# A helical minibinder against ribosomal RNA small subunit methyltransferase G

A helical phenylalanine marks one side of this site on ribosomal RNA small subunit methyltransferase G from Enterobacterales. Beside it lie aliphatic side chains and proline-containing loops, bordered by arginines. The binder was a 66-residue miniprotein that met this surface with its second and third helices.

Target sequence: MEQSIQPDVSAGSQRNVGTPYSRQHSRCAVSSGTAFIDVGTGPGLPGIPLAIVLPDAHFTLLDSLGKRVRFLRQVQHELKLENITPVQSRVEAYPSEPPFDGVISRAFASLNDMVSWCHHLPGEKGRFYALKGQLPGDEIASLPDNFSVESVEKLRVPQLEGERHLVIIKSNKV

Starting binder: MKKYEKLIKELEEAAEKKDYDGIEKVIIELYIILLKMAKGNKEFPKEDISALAEIFDIIFELVDEQ

A model of the two together, with the target as the first chain:
Amino acid sequence: MEQSIQPDVSAGSQRNVGTPYSRQHSRCAVSSGTAFIDVGTGPGLPGIPLAIVLPDAHFTLLDSLGKRVRFLRQVQHELKLENITPVQSRVEAYPSEPPFDGVISRAFASLNDMVSWCHHLPGEKGRFYALKGQLPGDEIASLPDNFSVESVEKLRVPQLEGERHLVIIKSNKV
Amino acid sequence: MKKYEKLIKELEEAAEKKDYDGIEKVIIELYIILLKMAKGNKEFPKEDISALAEIFDIIFELVDEQ
């Protein structure tokens, strides 16, 4: 699975960058509805690059391996990143409250796996952000009925061969 | 350009040797570079964007091999 560091149409709102004054008040309400979780973040990809370019959003960096989370905390300390929370947990054990605005991952073998394992994480208006290399047409067609693709964004990476895609998935509320 | 070429070479050498500490070191250097660019609040040069994209692509491939 390959991706660029910054999808063009990610939840990124650069217009929200540069409001550090409200950070103390933000501890009571994390990022005003811009809370993300990166499931299976590994060495922090894509969560840490996203946290760097979107300082007003908050990124929970989830991995089950202690070594991975230890590295993430080293990065947090060395770069003084204030908008990440490294967490060691299996995804199925992570609490559903408070809900996330977005669930990001490149770690799942299929879209069905992603939504099946992560369905408890996004809130009612939340989205799944799946990073895929090739356009996953068969996976899209195989999504469970209670989920649907909202959009597919083709990501262009200069001078890099191959295709990168961001698949945005929503839960179909009854 | 020459600093990105050095980082790419270091990453590829560490990966070939399965030097996971070396891979982590390069990743931290990359995150530091990205942070400096983001704080600069300037448009990224095309050469820098290309180099960063190539490096992240290599890292994603390496992570997927685990």

All structures and effects were computed by comparing predicted interfaces, and none was measured. Mutations always refer to the binder, and each variant was built on and compared with the current lead, initially the starting design.

## 1. Y31→I/L34→F/L35→Q/V63→N

Binder Y31 hydrogen-bonded to the backbone of target P43 and lay among L45, I48, P49 and V75. Binder L34 touched target P49 and I52, L35 touched I52 and L79, and V63 touched P43.

Predicted affinity decreased sharply, and no reliable pose emerged. Isoleucine lacks tyrosine's reach and hydroxyl, a plausible cause, although the other mutations may have contributed.

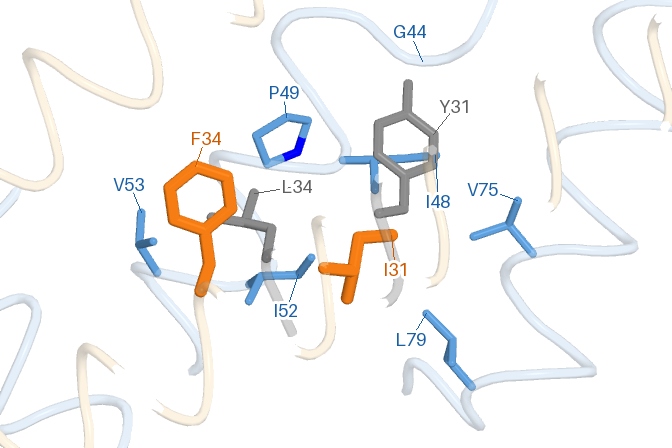
Y31→I and L34→F near target I48, P49, I52 and V75, with old side chains gray, new ones orange and target residues blue. Each close-up shows one of several predicted models, with close polar atoms joined by dashes; the text goes by what most predictions agree on, which may be fewer bonds.

## 2. Y31→D/I32→E

Acids replaced binder Y31 and its neighbor I32, which rested against target L79.

By the model, this variant was far less likely to bind, and its placement was uncertain. Carboxylates would probably pay heavily for shedding water against such a nonpolar patch.

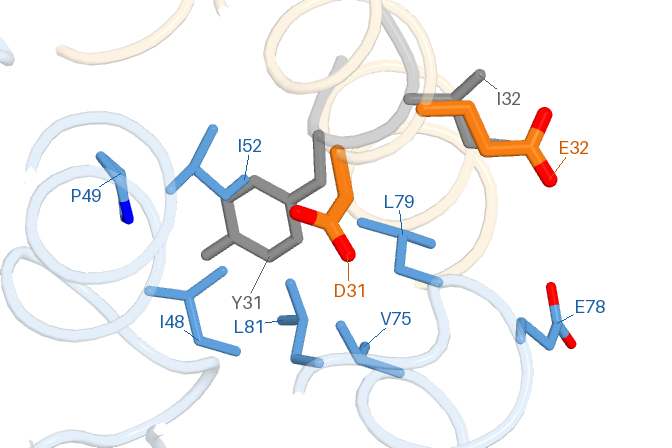
Y31→D and I32→E, overlaid on the earlier pose near target I48, V75, E78 and L79.

## 3. I32→D/I49→V/F56→K/F60→L

Binder I32 touched target L79, while I49 had no steady partner. On helix 3, F56 covered target L45 and P49; F60 met L45 and R106, also hydrogen-bonding to R106 through backbone.

A large decrease in predicted affinity followed, without a dependable pose. Losing both rings and adding charges likely disrupted the hydrophobic contact.

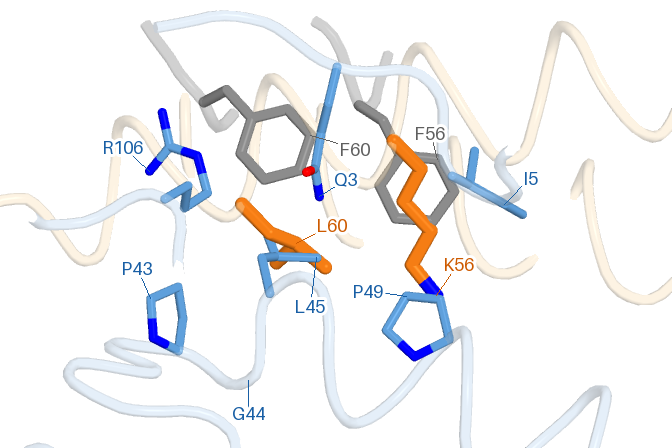
F60→L and F56→K, overlaid on the earlier pose beside target L45, P49 and R106.

## 4. S50→E/D57→N

Binder S50 hydrogen-bonded to the backbone of target P158 and touched Q159. Binder D57 lay against target L160 and formed a salt bridge with R164.

Predicted affinity was essentially unchanged, and the lead stayed. In a shifted pose, E50 touched target P158 and Q159, N57 kept L160, and binder E54 reached Q159. The lost hydrogen bond and salt bridge were apparently dispensable or offset.

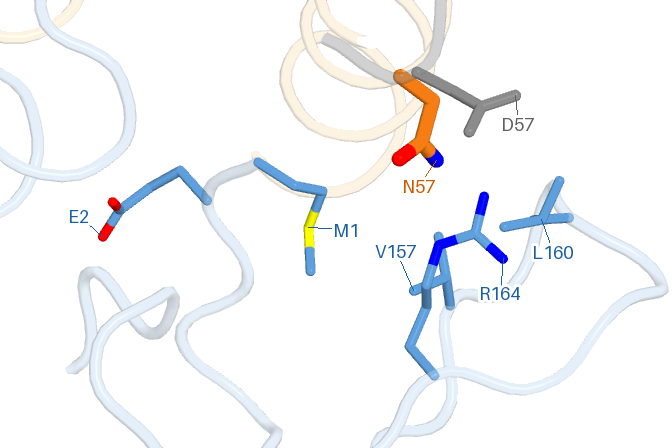
D57→N beside target V157, L160 and R164.

## 5. I27→T/L34→Y/L35→N/A53→G

Binder I27 touched target P43 and F71, and A53 touched V157. Binder L34 and L35 flanked target I52, also reaching P49 and L79 respectively.

Predicted affinity increased, and this variant became the current lead. The pose shifted: Y34 added target V53, N35 retained leucine's partners, T27 kept only F71, and G53 grazed Q159. Binder I28 gained target Q74, while I32 left L79. The tyrosine's broader coverage may have helped, but no mutation was tested alone.

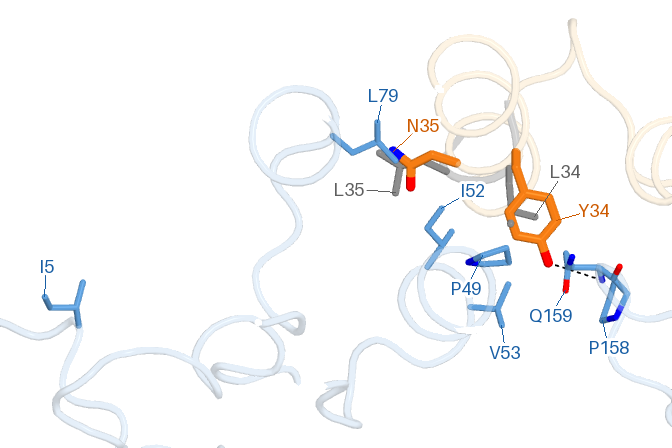
L34→Y and L35→N near target P49, I52, V53 and L79.

## 6. E24→P

Binder E24, in helix 2, lay against target F71.

The model rated the variant less likely to bind. P24 still touched F71, but the pose moved. Proline lacks a backbone amide hydrogen and may have distorted the helix; it also removed a negative charge near target K67 and R68.

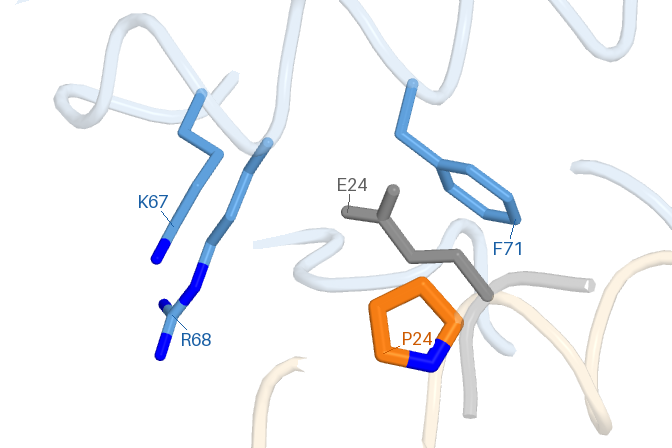
E24→P beside target K67, R68 and F71.

## 7. Y34→W

Binder Y34 covered target P49, I52 and V53.

With tryptophan, predicted affinity decreased. W34 kept those partners and even hydrogen-bonded to the P49 backbone, but the binder shifted and its Q66 lost a hydrogen bond to target R68. The bulkier ring probably fitted at the expense of contacts elsewhere.

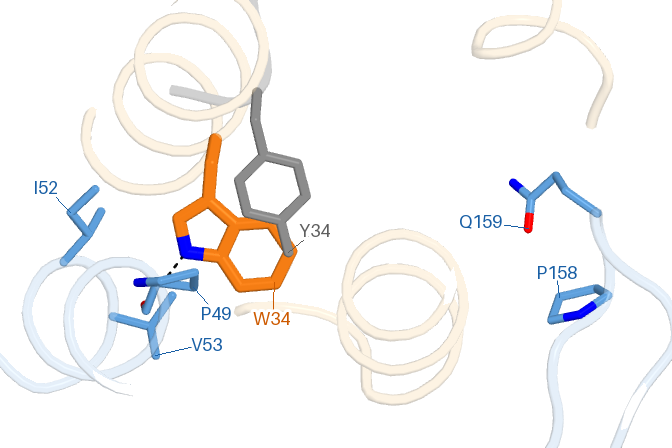
Y34→W among target P49, I52, V53 and P158.

## 8. E24→P/Y31→R/D57→A/F60→Y

Binder E24 touched target F71, Y31 occupied the patch around I48, and F60 met L45 and R106. Binder D57 had no persistent contact in this lead.

Binding became far less likely, by the model, which could not settle on a pose. Proline had already been unfavorable alone, and arginine plausibly added a charge where a ring had been enclosed by nonpolar groups.

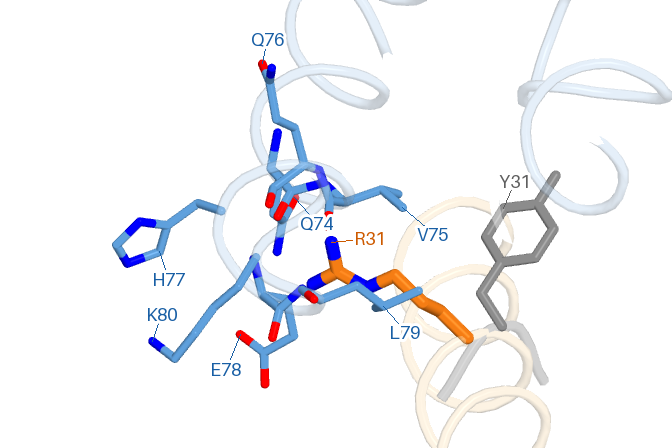
Y31→R, overlaid on the earlier pose near target V75, E78 and L79.

## 9. E24→Y/T27→M/N35→I/D57→T

Binder E24 and T27 both touched target F71, N35 met I52 and L79, and D57 lacked a regular partner.

Predicted affinity decreased steeply, leaving no trustworthy pose. Larger side chains may have crowded F71, but the cause could not be traced.

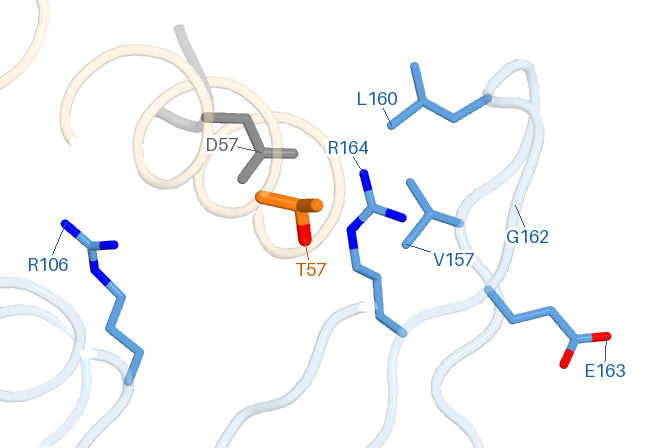
D57→T near target R106, L160 and R164.

## 10. A38→I/I49→V

Binder A38 only brushed target I52 and V53, and binder I49 scarcely reached target Q159.

This pair was more likely to bind, by the model, and became the current lead. In an adjusted pose, I38 packed against target I52, V53 and P158, and V49 against Q159. Binder Y34 gained packing and a backbone hydrogen bond with target P158, while M37 reached Q159. Isoleucine plausibly filled space that alanine left empty, though the credit could not be divided.

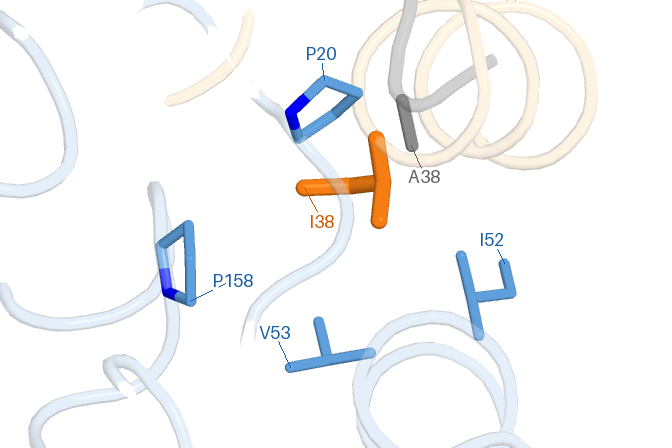
A38→I near target I52, V53 and P158, with the old binder overlaid on the new pose.

## 11. E24→D/I28→T/G40→L/F56→M

Binder E24 now paired with target R68 and touched F71, while I28 spanned F71, Q74, V75 and E78. Binder G40 grazed target P20, and F56 met L45, P49, Q159 and L160.

The decrease in predicted affinity was large. D24 preserved its contacts, but T28 barely reached target F71 and V75, L40 found no stable partner, and M56 kept only P49. Binder I38, K39 and F60 also lost contacts. Thinner packing on both helices was the likely reason.

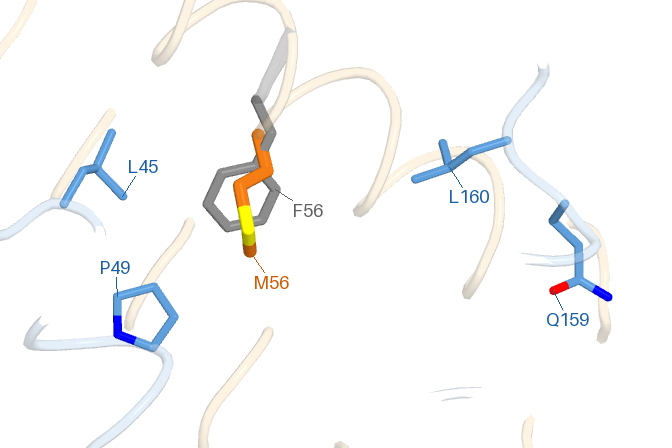
F56→M among target L45, P49, Q159 and L160.

## 12. D21→K/K39→Y/I59→L/D64→E

Binder D21 and D64 formed salt bridges with target K67 and R106, respectively. Binder K39 touched target I52, and I59 touched L45.

Predicted affinity decreased. Y39 added a hydrogen bond to the backbone of target I52 and L59 kept L45, but K21 lost its partner and E64 hardly touched R106. Binder Y34 gained target Q159 as N35 left I52. The lost salt bridges may have outweighed the gains.

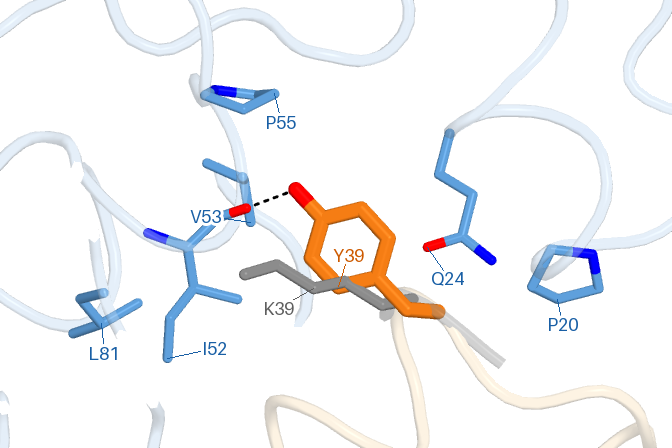
K39→Y near target P20, I52 and V53.

## 13. I28→L/I59→V

Binder I28 lay along the target helix bearing F71, Q74, V75 and E78, while I59 rested on L45.

By the model, binding was less likely. Both replacements kept their partners in a shifted pose, so the contacts alone offered no explanation.

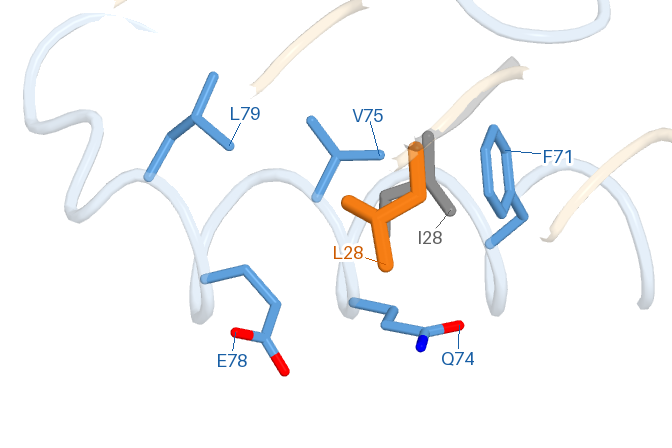
I28→L beside target F71, Q74, V75 and E78.

## 14. I28→L

Binder I28, against that same target helix, was now mutated alone.

Predicted affinity held about level, and the lead was retained. L28 made the same contacts as isoleucine. This implicated I59→V, alone or in combination, in the preceding decrease, perhaps because the shorter valine covered target L45 less well.

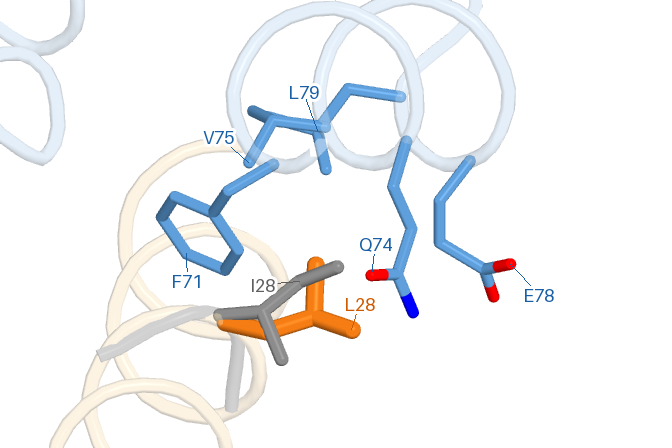
I28→L alone, near target F71, V75 and L79.

## 15. L52→I

Binder L52, in helix 3, made only glancing contact with target Q159.

An increase in predicted affinity made this variant the current lead. Binder I52 packed against target Q159, while F56 relinquished that contact. Branching closer to the backbone may have suited the space beside this loop.

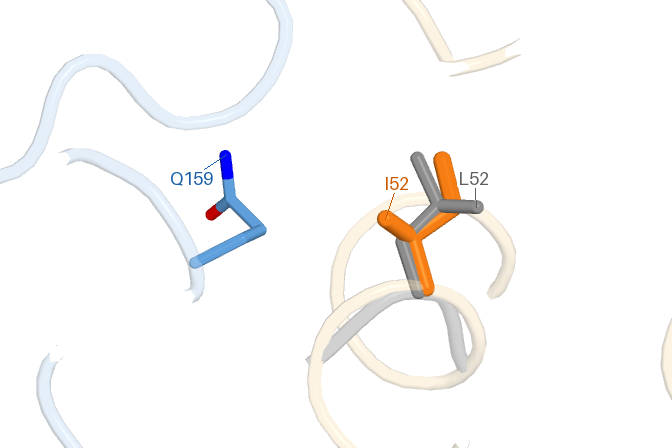
Binder L52→I beside target Q159.

## 16. I28→Y/N35→L/I38→V/K42→L

Binder I28 lay along the target's F71 helix, N35 touched target I52 and L79, and I38 met target I52, V53 and P158. Loop residue K42 of the binder had no lasting contact.

The variant was much less likely to bind, by the model, and had no credible pose. Tyrosine may have been too bulky at 28 and valine too short at 38, but neither was isolated.

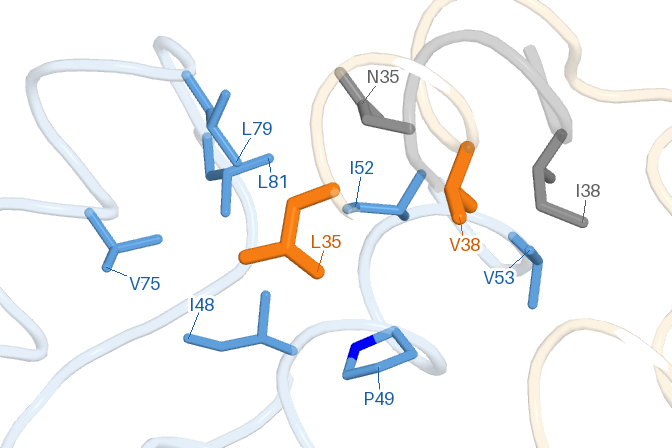
I38→V and N35→L near target I52, V53 and L79.

## What the predictions favor

Variant 15 was best overall, carrying I27→T/L34→Y/L35→N/A38→I/I49→V/L52→I/A53→G. Its interface was confidently modelled, and its predicted affinity far exceeded that of the starting design.

Final binder: MKKYEKLIKELEEAAEKKDYDGIEKVTIELYIIYNKMIKGNKEFPKEDVSAIGEIFDIIFELVDEQ

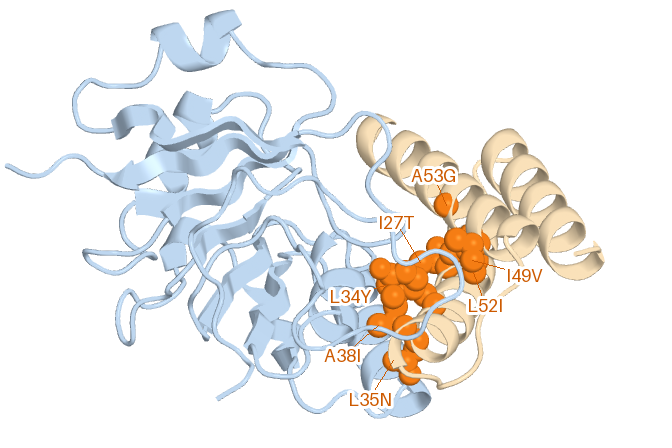
The final complex, with the target pale blue, the binder pale orange and side chains that differ from the start as orange spheres.

The predictions favored an aromatic center: binder Y31 among target L45, I48, P49 and V75, hydrogen-bonded to the P43 and G44 backbone, with binder F56 and F60 covering target L45 and L160. Every variant that replaced these rings had much lower predicted affinity, although each carried other mutations.

Around that center, the model preferred fitted shapes. Tyrosine at binder position 34 and isoleucine at 38 bridged target I52, V53 and P158. Valine at 49 and isoleucine at 52 met target Q159, isoleucine at 59 met L45, and either isoleucine or leucine served at 28 against F71. At the rim, binder acids D21 and E24 paired with target K67, and D64 with R106, while the salt bridge from D57 appeared less important.

The predictions argued against proline at binder position 24 and tryptophan at 34. More tentatively, they disfavored charges in the nonpolar center, smaller side chains at 28 and 59, and charge reversal beside the target's basic rim.